Designing a minibinder for phosphoheptose isomerase

The target is phosphoheptose isomerase, a sugar-phosphate isomerase, possibly shown here as only one domain.

Target sequence: MQINTYNNFYNIYFNSSEFNEVFNRAMDLLNETKKIFFIGNGGSNSICSHMMQDFAKIAKFQTYSFSNPSLITCFSNDFGYENAISEWLEIHFDKNDLLVAISSSGNSQNILNAVEKAHAKFGKVITLSGFKEDNNLRYLGNENFFLNIENYGVVECFHQVILHAMLDEYITRVNE

Starting binder: DDLEEIIEDYEDPRMEALLQAALKRAKKLGIKLTKDDLEEFLELIADEKDFTTVLKKQKKFIKKKKKEQEDDD

Structure prediction before any mutation:
């Protein structure tokens, strides 16, 4: 049954010492910022819109996503799809802001260009990718999460589990 | 350790991120990069404006260093 693929990959990954180290360092990045930008394509854009809402409403971060249809069409038409998010970050992204960049393949040009922009502006970057071990995005963040399976459902849900877990952990630590 | 300190001395945060990614890729492959390796990589990409091309060159560079270390062993 396909549900076992989800359970097996998540169980191995989330019990690894590497995950625990990356997760804790990612929490440090979250604690150091007030502004968070979430970027992704397709189903990952839906994750971004969801997490933008929850990090703002529940944890009081100032949050942004590239999810409004007029933003997407305007910037893509004027600058090209590959540069749309990068040009949007040029306007809004500041030093020490946090970029959360999601690409299941880790090879989406518009996401890679946005990560380059965030670094150029002295921002912090968390990446979430999957599919192949040698994908371009996998190591480009200050912290990086990666699941080695070429399956959109498994990888996208994995990314959303991590982001929800970060939010839940943040709220737990604030209430201590 | 020593390489991370050298990387942090760069004033270009984009290059810092690229060099950190190179160290992480090398570590996953069991490869130890030297200061000369990092300088060689920076020269390889010095005039390259396309970020995707830079990333492709980085991956090829790391594979080259893996093969060189295997041949030396």
């Amino acid at each position: 049954m396909q549900i076992n693929t989800y359970n097996n990959f998540y169980n191995i990954y989330f019990n690894s010492s590497e995950f625990n180290e990356v997760f804790n360092r990612a929490m440090d990045l979250l604690n150091e910022t007030k502004k968070i930008f979430f970027i992704g394509n397709g189903g990952s854009n839906s994750i971004c819109s969801h997490m933008m809402q929850d990090f703002a409403k529940i944890a009081k971060f100032q949050t942004y996503s590239f999810s409004n249809p007029s933003l997407i069409t305007c910037f893509s038409n004027d600058f090209g799809y590959e540069n749309a998010i990068s040009e949007w970050l040029e306007i809004h992204f500041d030093k020490n802001d946090l970029l959360v960049a999601i690409s299941s393949s880790g090879n989406s040009q518009n996401i890679l260009n946005a990560v380059e922009k965030a670094h150029a502006k002295f921002g912090k970057v968390i990446t979430l990718s999957g599919f192949k071990e040698d994908n371009n995005l996998r190591y480009l963040g200050n912290e990086n999460f990666f699941l080695n399976i070429e399956n959109y459902g498994v990888v996208e849900c994995f990314h959303q589990v991590i982001l929800h877990a970060m939010l839940d952990e943040y709220i737990t630590r604030v209430n201590e | 350790d020593d390489l991370e300190e050298i990387i942090e001395d760069y004033e270009d945060p984009r290059m810092e991120a690229l060099l950190q990614a190179a160290l992480k890729r090398a570590k996953k492959l069991g490869i130890k990069l030297t200061k000369d390796d990092l300088e060689e990589f920076l020269e390889l990409i010095a005039d390259e404006k396309d970020f995707t091309t830079v990333l492709k060159k980085q991956k090829k560079f790391i594979k080259k260093k893996k093969k060189e270390q295997e041949d030396d062993d």

The site combines a helical face, running from Q109 to A120, with nearby F122 and the stretch from D134 to G141. The 73-residue binder meets it with helices 2 and 4. Below, residues numbered above 100 are the target's, and the rest are the binder's.

All structures, and all gains, losses and ties in affinity, are computed rather than measured. Each variant is built on and compared with the incumbent, the best design so far.

1. Problem: How does A17L+K24H+R25S+L55F compare with the starting design? Solution: It is expected to reduce affinity sharply. No reliable binding pose emerges, so only the old contacts can guide us. A17 lies against H119, K24 and R25 hydrogen-bond to the backbone around Y139, and L55 packs against L112, N136 and L140. Shorter side chains at 24 and 25 may fall short of their partners.

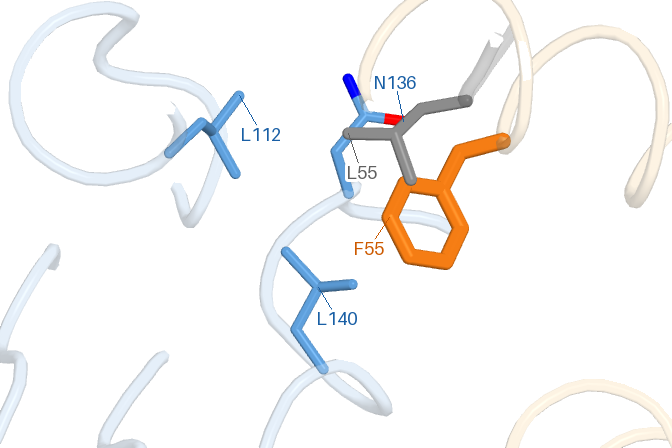
L55F beside L112, N136 and L140, with the old side chain gray, the new one orange and target residues blue. Only one of the repeated predictions is pictured each time, with dashes for its possible hydrogen bonds; the text counts only contacts that most of the models share.

2. Problem: What does K28Y+T52E+L55W+K59M do? Solution: It is expected to reduce affinity greatly, and its placement is uncertain. Tyrosine removes a positive charge near R138, but methionine cannot make K59's hydrogen bonds to D134 and N136. T52's bond to Q109 is also at risk, and tryptophan may crowd L55's place.

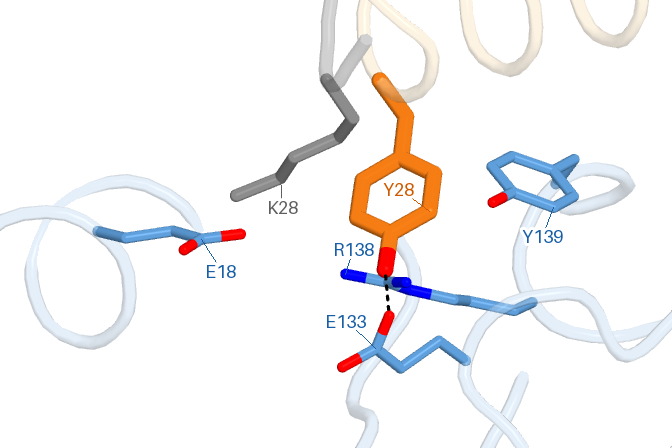
K28Y near E133, R138 and Y139.

3. Problem: How does A21L+R25Y+F51K+L55R fare? Solution: This variant is expected to reduce affinity steeply, with no dependable pose. F51 and L55 cover L112 and L140, where charged replacements plausibly fit poorly. A21 and R25, both against Y139, change too, so the cause is not isolated.

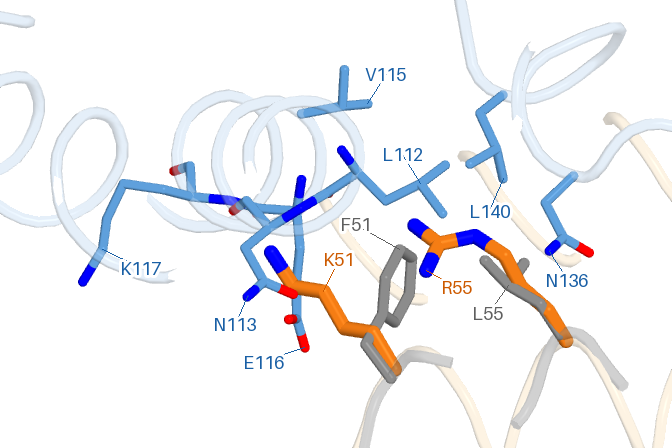
L55R and F51K near L112, E116 and L140, with the variant laid onto the earlier design's pose.

4. Problem: What follows from L29K+F51I? Solution: The pair is expected to enhance affinity and becomes the incumbent. L29 has no lasting target contact, whereas K29 forms a salt bridge with D134. I51 keeps the nonpolar packing on L112 and E116 and trades L140 for N113, while K59 loses its bond to the D134 backbone. The new charge pair may help, but neither change is tested alone.

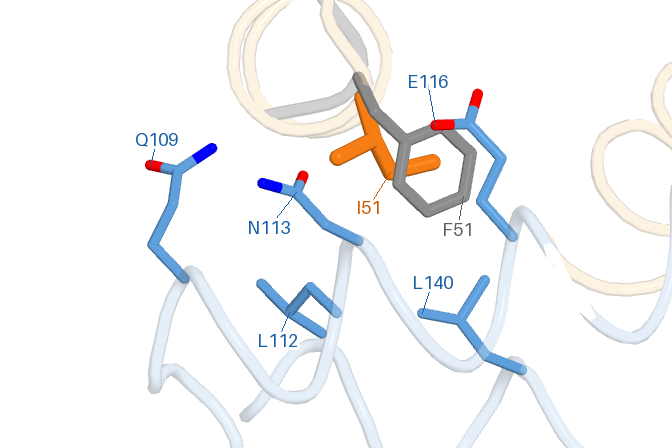
F51I among Q109, L112, N113, E116 and L140.

5. Problem: What is the effect of A17L+A21S+K28T+T52V? Solution: The set is expected to enhance affinity, and all four changes carry forward. L17 extends alanine's H119 contact to E116 and L140, and S21 stays against Y139. T28 hydrogen-bonds to Y139 and removes the like charge beside R138. V52 packs on Q109, whose hydrogen bond passes from T52 to D50. K59 regains the D134 backbone, though R14 loses packing on E116 and A120. Fuller packing and less repulsion may both contribute.

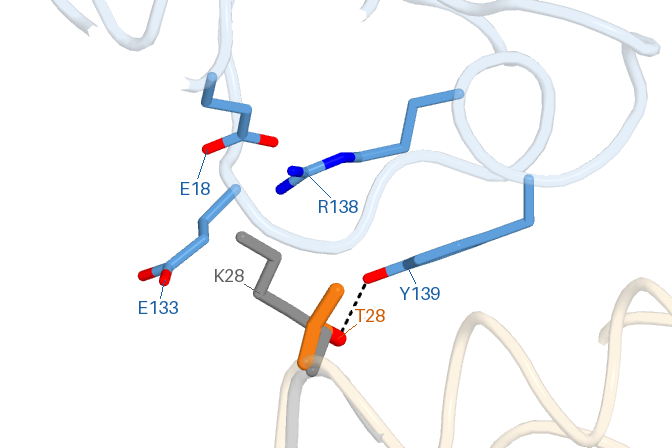
K28T near E133, R138 and Y139.

6. Problem: How does P13E+R14A+L17F+K59R compare? Solution: It is expected to reduce affinity. E13 keeps F122 but loses A120, and A14 gives up the salt bridge with E116. F17 has the same partners as leucine, while R59 swaps a backbone bond for a salt bridge with D134. The losses at 13 and 14 may outweigh that new bridge.

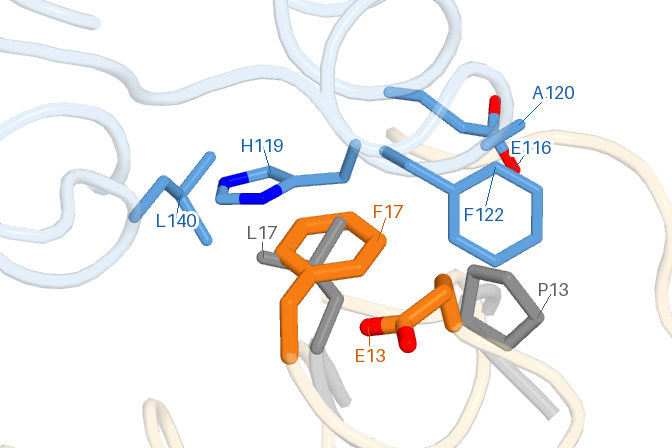
L17F and P13E near E116, H119, A120 and F122.

7. Problem: What does K24L+D50F do? Solution: The pair is expected to reduce affinity sharply. L24 still packs on Y139 but cannot hydrogen-bond to the G141 backbone, and F50, in a binder loop, lets go of Q109. The binder shifts and L17 leaves E116, suggesting that these polar links help hold it in place.

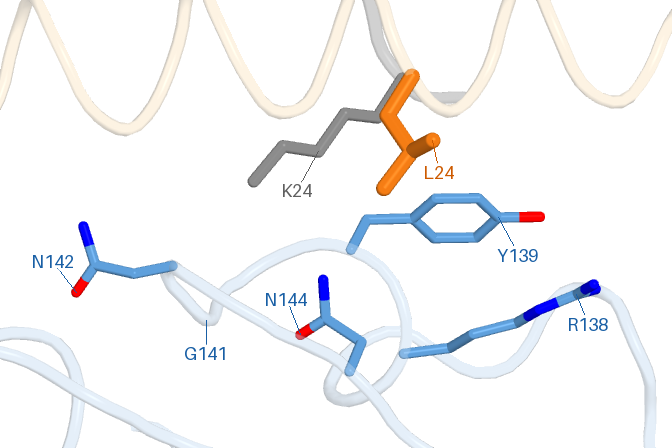
K24L near Y139, G141 and N142.

8. Problem: And S21V+K24L+T28V+K59H? Solution: This is expected to reduce affinity heavily, leaving no trustworthy pose. Valine resembles threonine in shape but lacks the hydroxyl that bonds T28 to Y139. K24's bond to G141 is also forfeited, and the changes at 21 and 59 may disturb contacts with Y139 and D134.

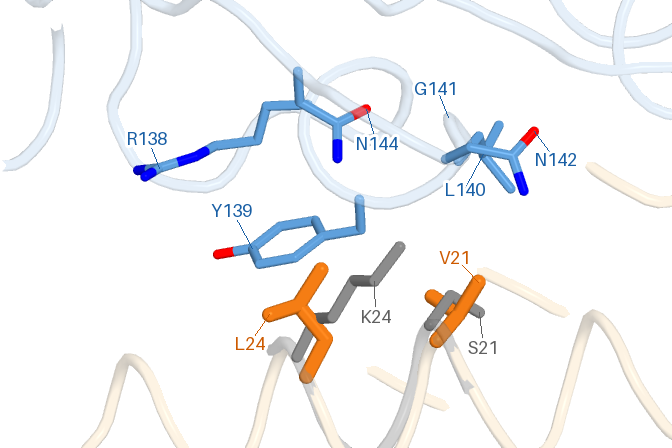
K24L and S21V near Y139, L140 and G141.

9. Problem: How does L17M+K29Q+I62L+D72A fare? Solution: Affinity is expected to stay about level, so the incumbent stands. M17 keeps E116 and H119 but loses L140, perhaps offset by new packing of P13 on H119 and R14 on E116. Q29 holds D134 through a hydrogen bond, suggesting that a charge is not essential there. Positions 62 and 72 remain off the interface.

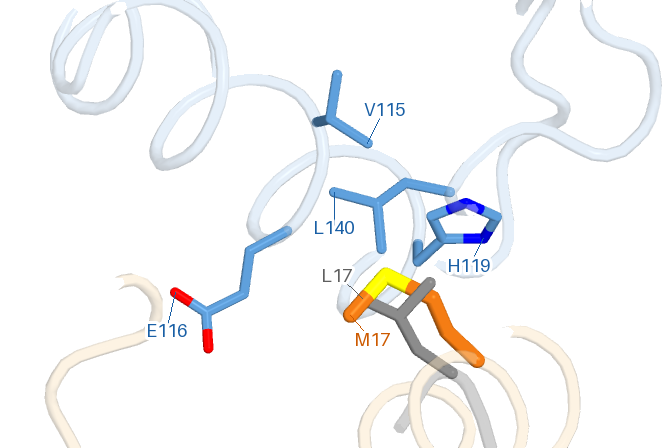
L17M near E116, H119 and L140.

10. Problem: What follows from R14T+L17P+R25K+D50A? Solution: The variant is expected to reduce affinity greatly, and its pose is unresolved. Proline may distort helix 2, while the changes at 14 and 50 remove groups that bond to E116 and Q109. Lysine keeps R25's charge but may not reproduce its several bonds to D134 and N136.

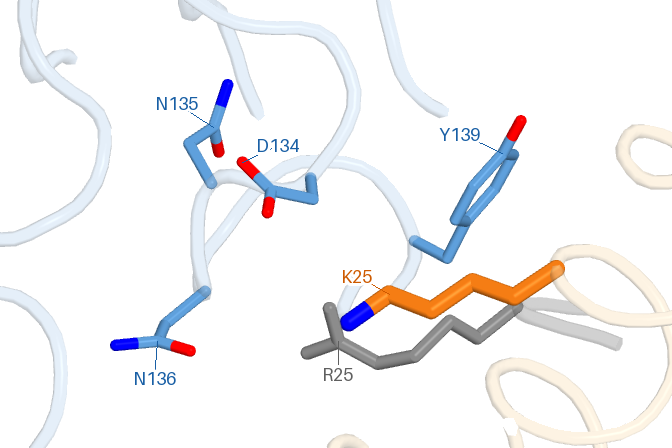
R25K near D134, N136 and Y139.

11. Problem: What is the effect of K24A+R25M+D50L+K59L? Solution: It is expected to reduce affinity steeply, with no credible pose. The original residues hydrogen-bond to G141, D134, N136 and Q109. None of the nonpolar replacements can do that, which probably leaves those polar groups without partners.

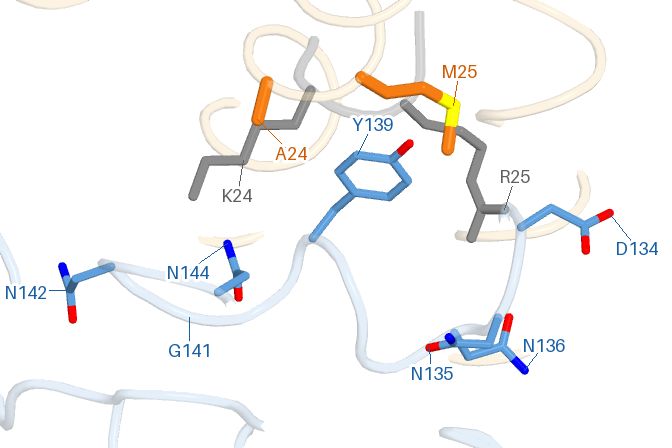
R25M and K24A near D134, N136, Y139 and G141.

12. Problem: How does P13E+L17Y+R25H+L55K compare? Solution: These changes are expected to reduce affinity sharply. H25 retains only Y139, K55 loses L140, and E13 loses A120. K24 leaves Y139 and G141, and K29 switches from D134 to E133. New contacts, including hydrogen bonds from Y17 to E116 and from S21 to the Y139 backbone, apparently do not compensate.

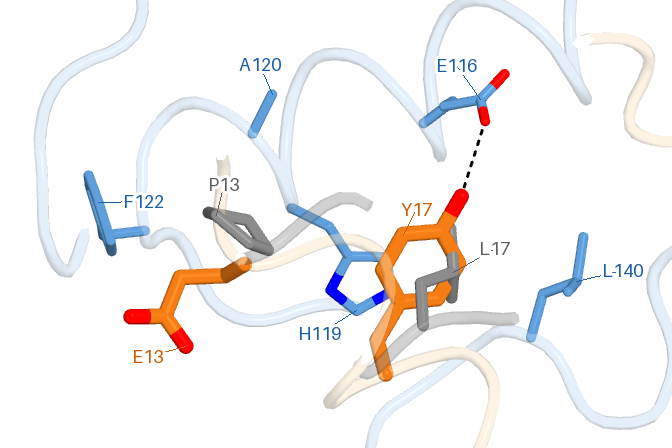
L17Y and P13E near E116, H119, A120 and F122.

13. Problem: What does K49P+D71A do? Solution: It is expected to leave affinity essentially unchanged, and is not kept. Neither original residue makes steady contact with the target. P49, in a loop, only grazes E116, and A71 stays clear, consistent with the small effect.

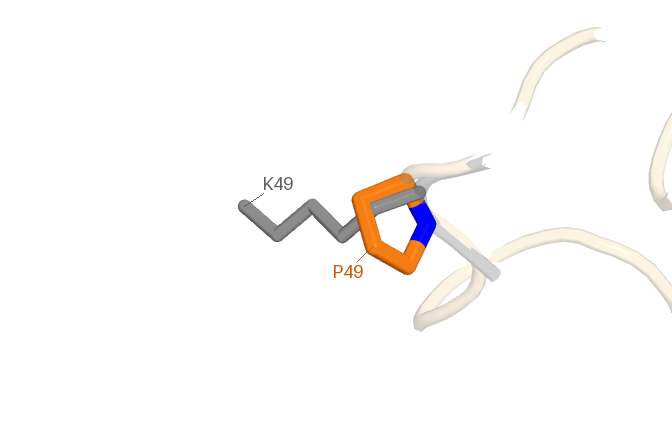
K49P, with no target residue close enough to draw.

14. Problem: How does P13F+R14K+T28M+V52H fare? Solution: The set is expected to reduce affinity greatly. F13 trades A120 for H119, and K14 preserves the E116 salt bridge. M28 packs on E133, D134 and Y139 but loses threonine's hydrogen bond. H52 hardly reaches Q109, D50's bond to it disappears, and L17 leaves E116. The added packing seems a poor exchange for the lost bonds.

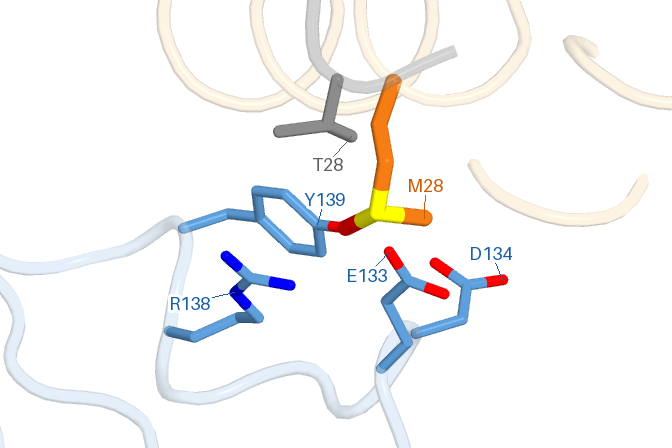
T28M near E133, D134 and Y139.

15. Problem: What follows from L17M+L23V? Solution: Little change in affinity is expected, and the incumbent remains. Position 23 is off the interface either way. M17 again loses L140 while P13 and R14 gain packing, which suggests an even trade.

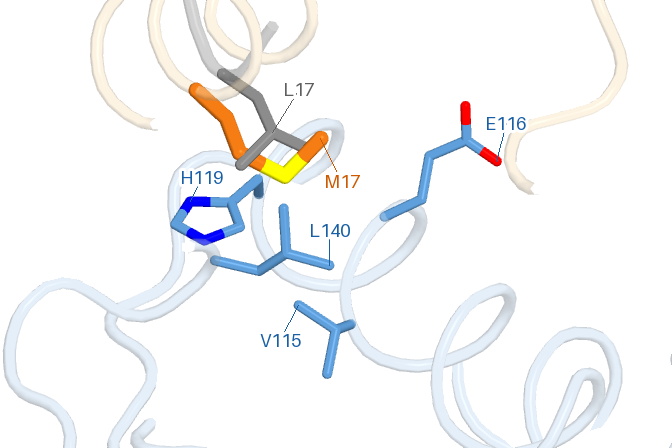
L17M beside V115, E116, H119 and L140.

16. Problem: What is the effect of E16K+K24A+K29L+L55V? Solution: It is expected to reduce affinity heavily. Position 16 makes no steady contact, and V55 keeps N136 and L140. A24 loses the G141 bond, L29 loses D134, and L17 slips off E116. The missing polar links are the likeliest explanation.

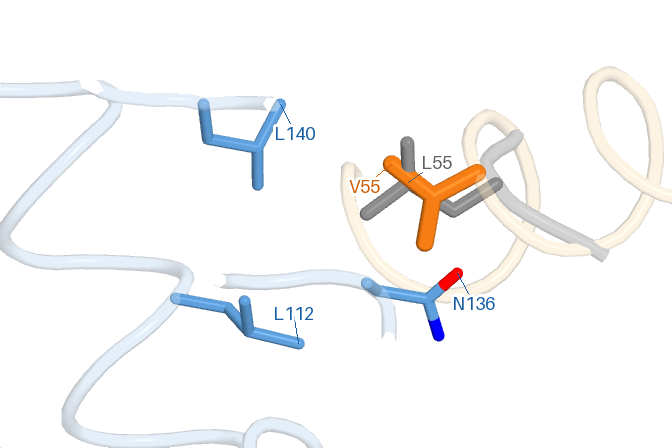
L55V near L112, N136 and L140.

17. Problem: How does L17M+K64R compare? Solution: Affinity is expected to be much the same, so neither change is adopted. Position 64 has no lasting target contact as lysine or arginine. M17 still packs on E116 and H119, with P13 and R14 again perhaps making up for the loss of L140.

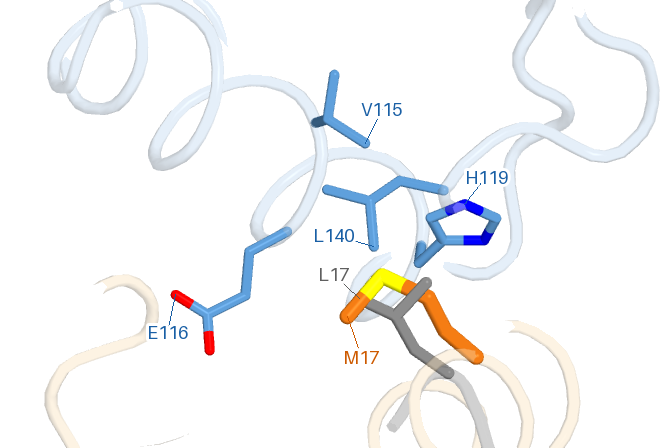
L17M with V115, E116, H119 and L140.

18. Problem: What does R25V+L55F do? Solution: The pair is expected to reduce affinity sharply. F55 keeps leucine's partners, but V25 retains only Y139, losing every bond to D134 and N136. The K29–D134, S21–Y139 and L17–E116 contacts also go, despite K59 gaining N136 and R14 packing on E116. Losing arginine is the likelier cause, though phenylalanine's bulk may contribute.

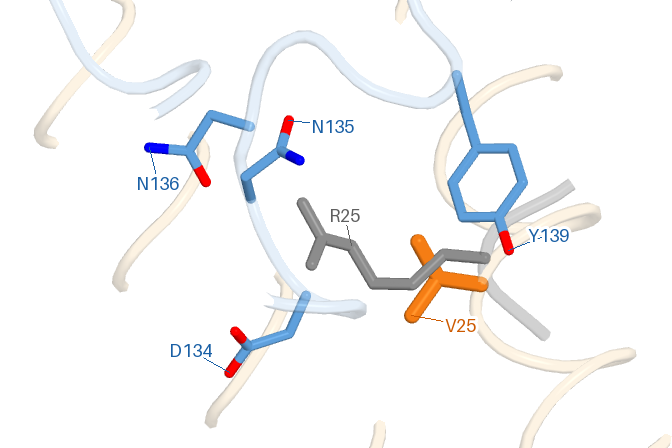
R25V near D134, N136 and Y139.

The best design overall is variant 5, which carries A17L+A21S+K28T+L29K+F51I+T52V. It is expected to enhance affinity over the start, and its interface is modelled with confidence.

Final binder: DDLEEIIEDYEDPRMELLLQSALKRAKTKGIKLTKDDLEEFLELIADEKDIVTVLKKQKKFIKKKKKEQEDDD

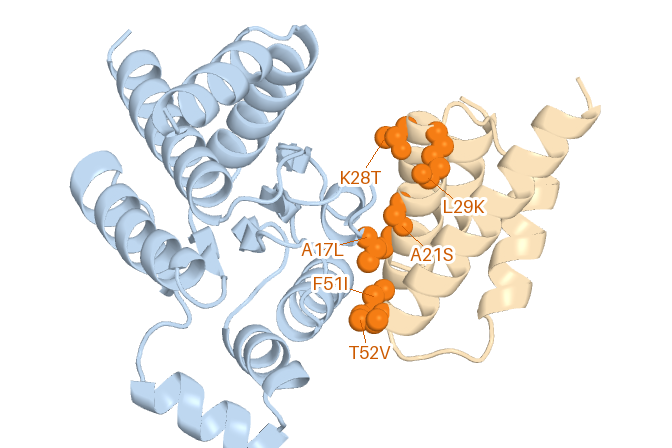
The final complex, with the target pale blue, the binder pale orange and side chains that differ from the start as orange spheres.

The predictions favor a binder that combines moderate-sized nonpolar side chains with well-placed polar ones. The packing comes from P13 against A120 and F122, leucine or methionine at 17 against E116 and H119, I51 against L112, V52 against Q109, and L55 against N136 and L140. Small S21 and hydroxyl-bearing T28 sit against Y139.

Among the polar contacts, the predictions favor R25 bonding to D134 and N136, K24 reaching the G141 backbone, and D50 bonding to Q109. They also favor a positive residue at 14 for E116, lysine or glutamine at 29 for D134, and K59 for the D134 backbone.

They weigh against replacing those polar groups with nonpolar ones, putting charges at 51 or 55, aromatic bulk at 55, or proline at 17. Every variant that replaces K24, R25 or L55 is expected to reduce affinity greatly, although each carries other changes too, so the importance of any one position remains an inference.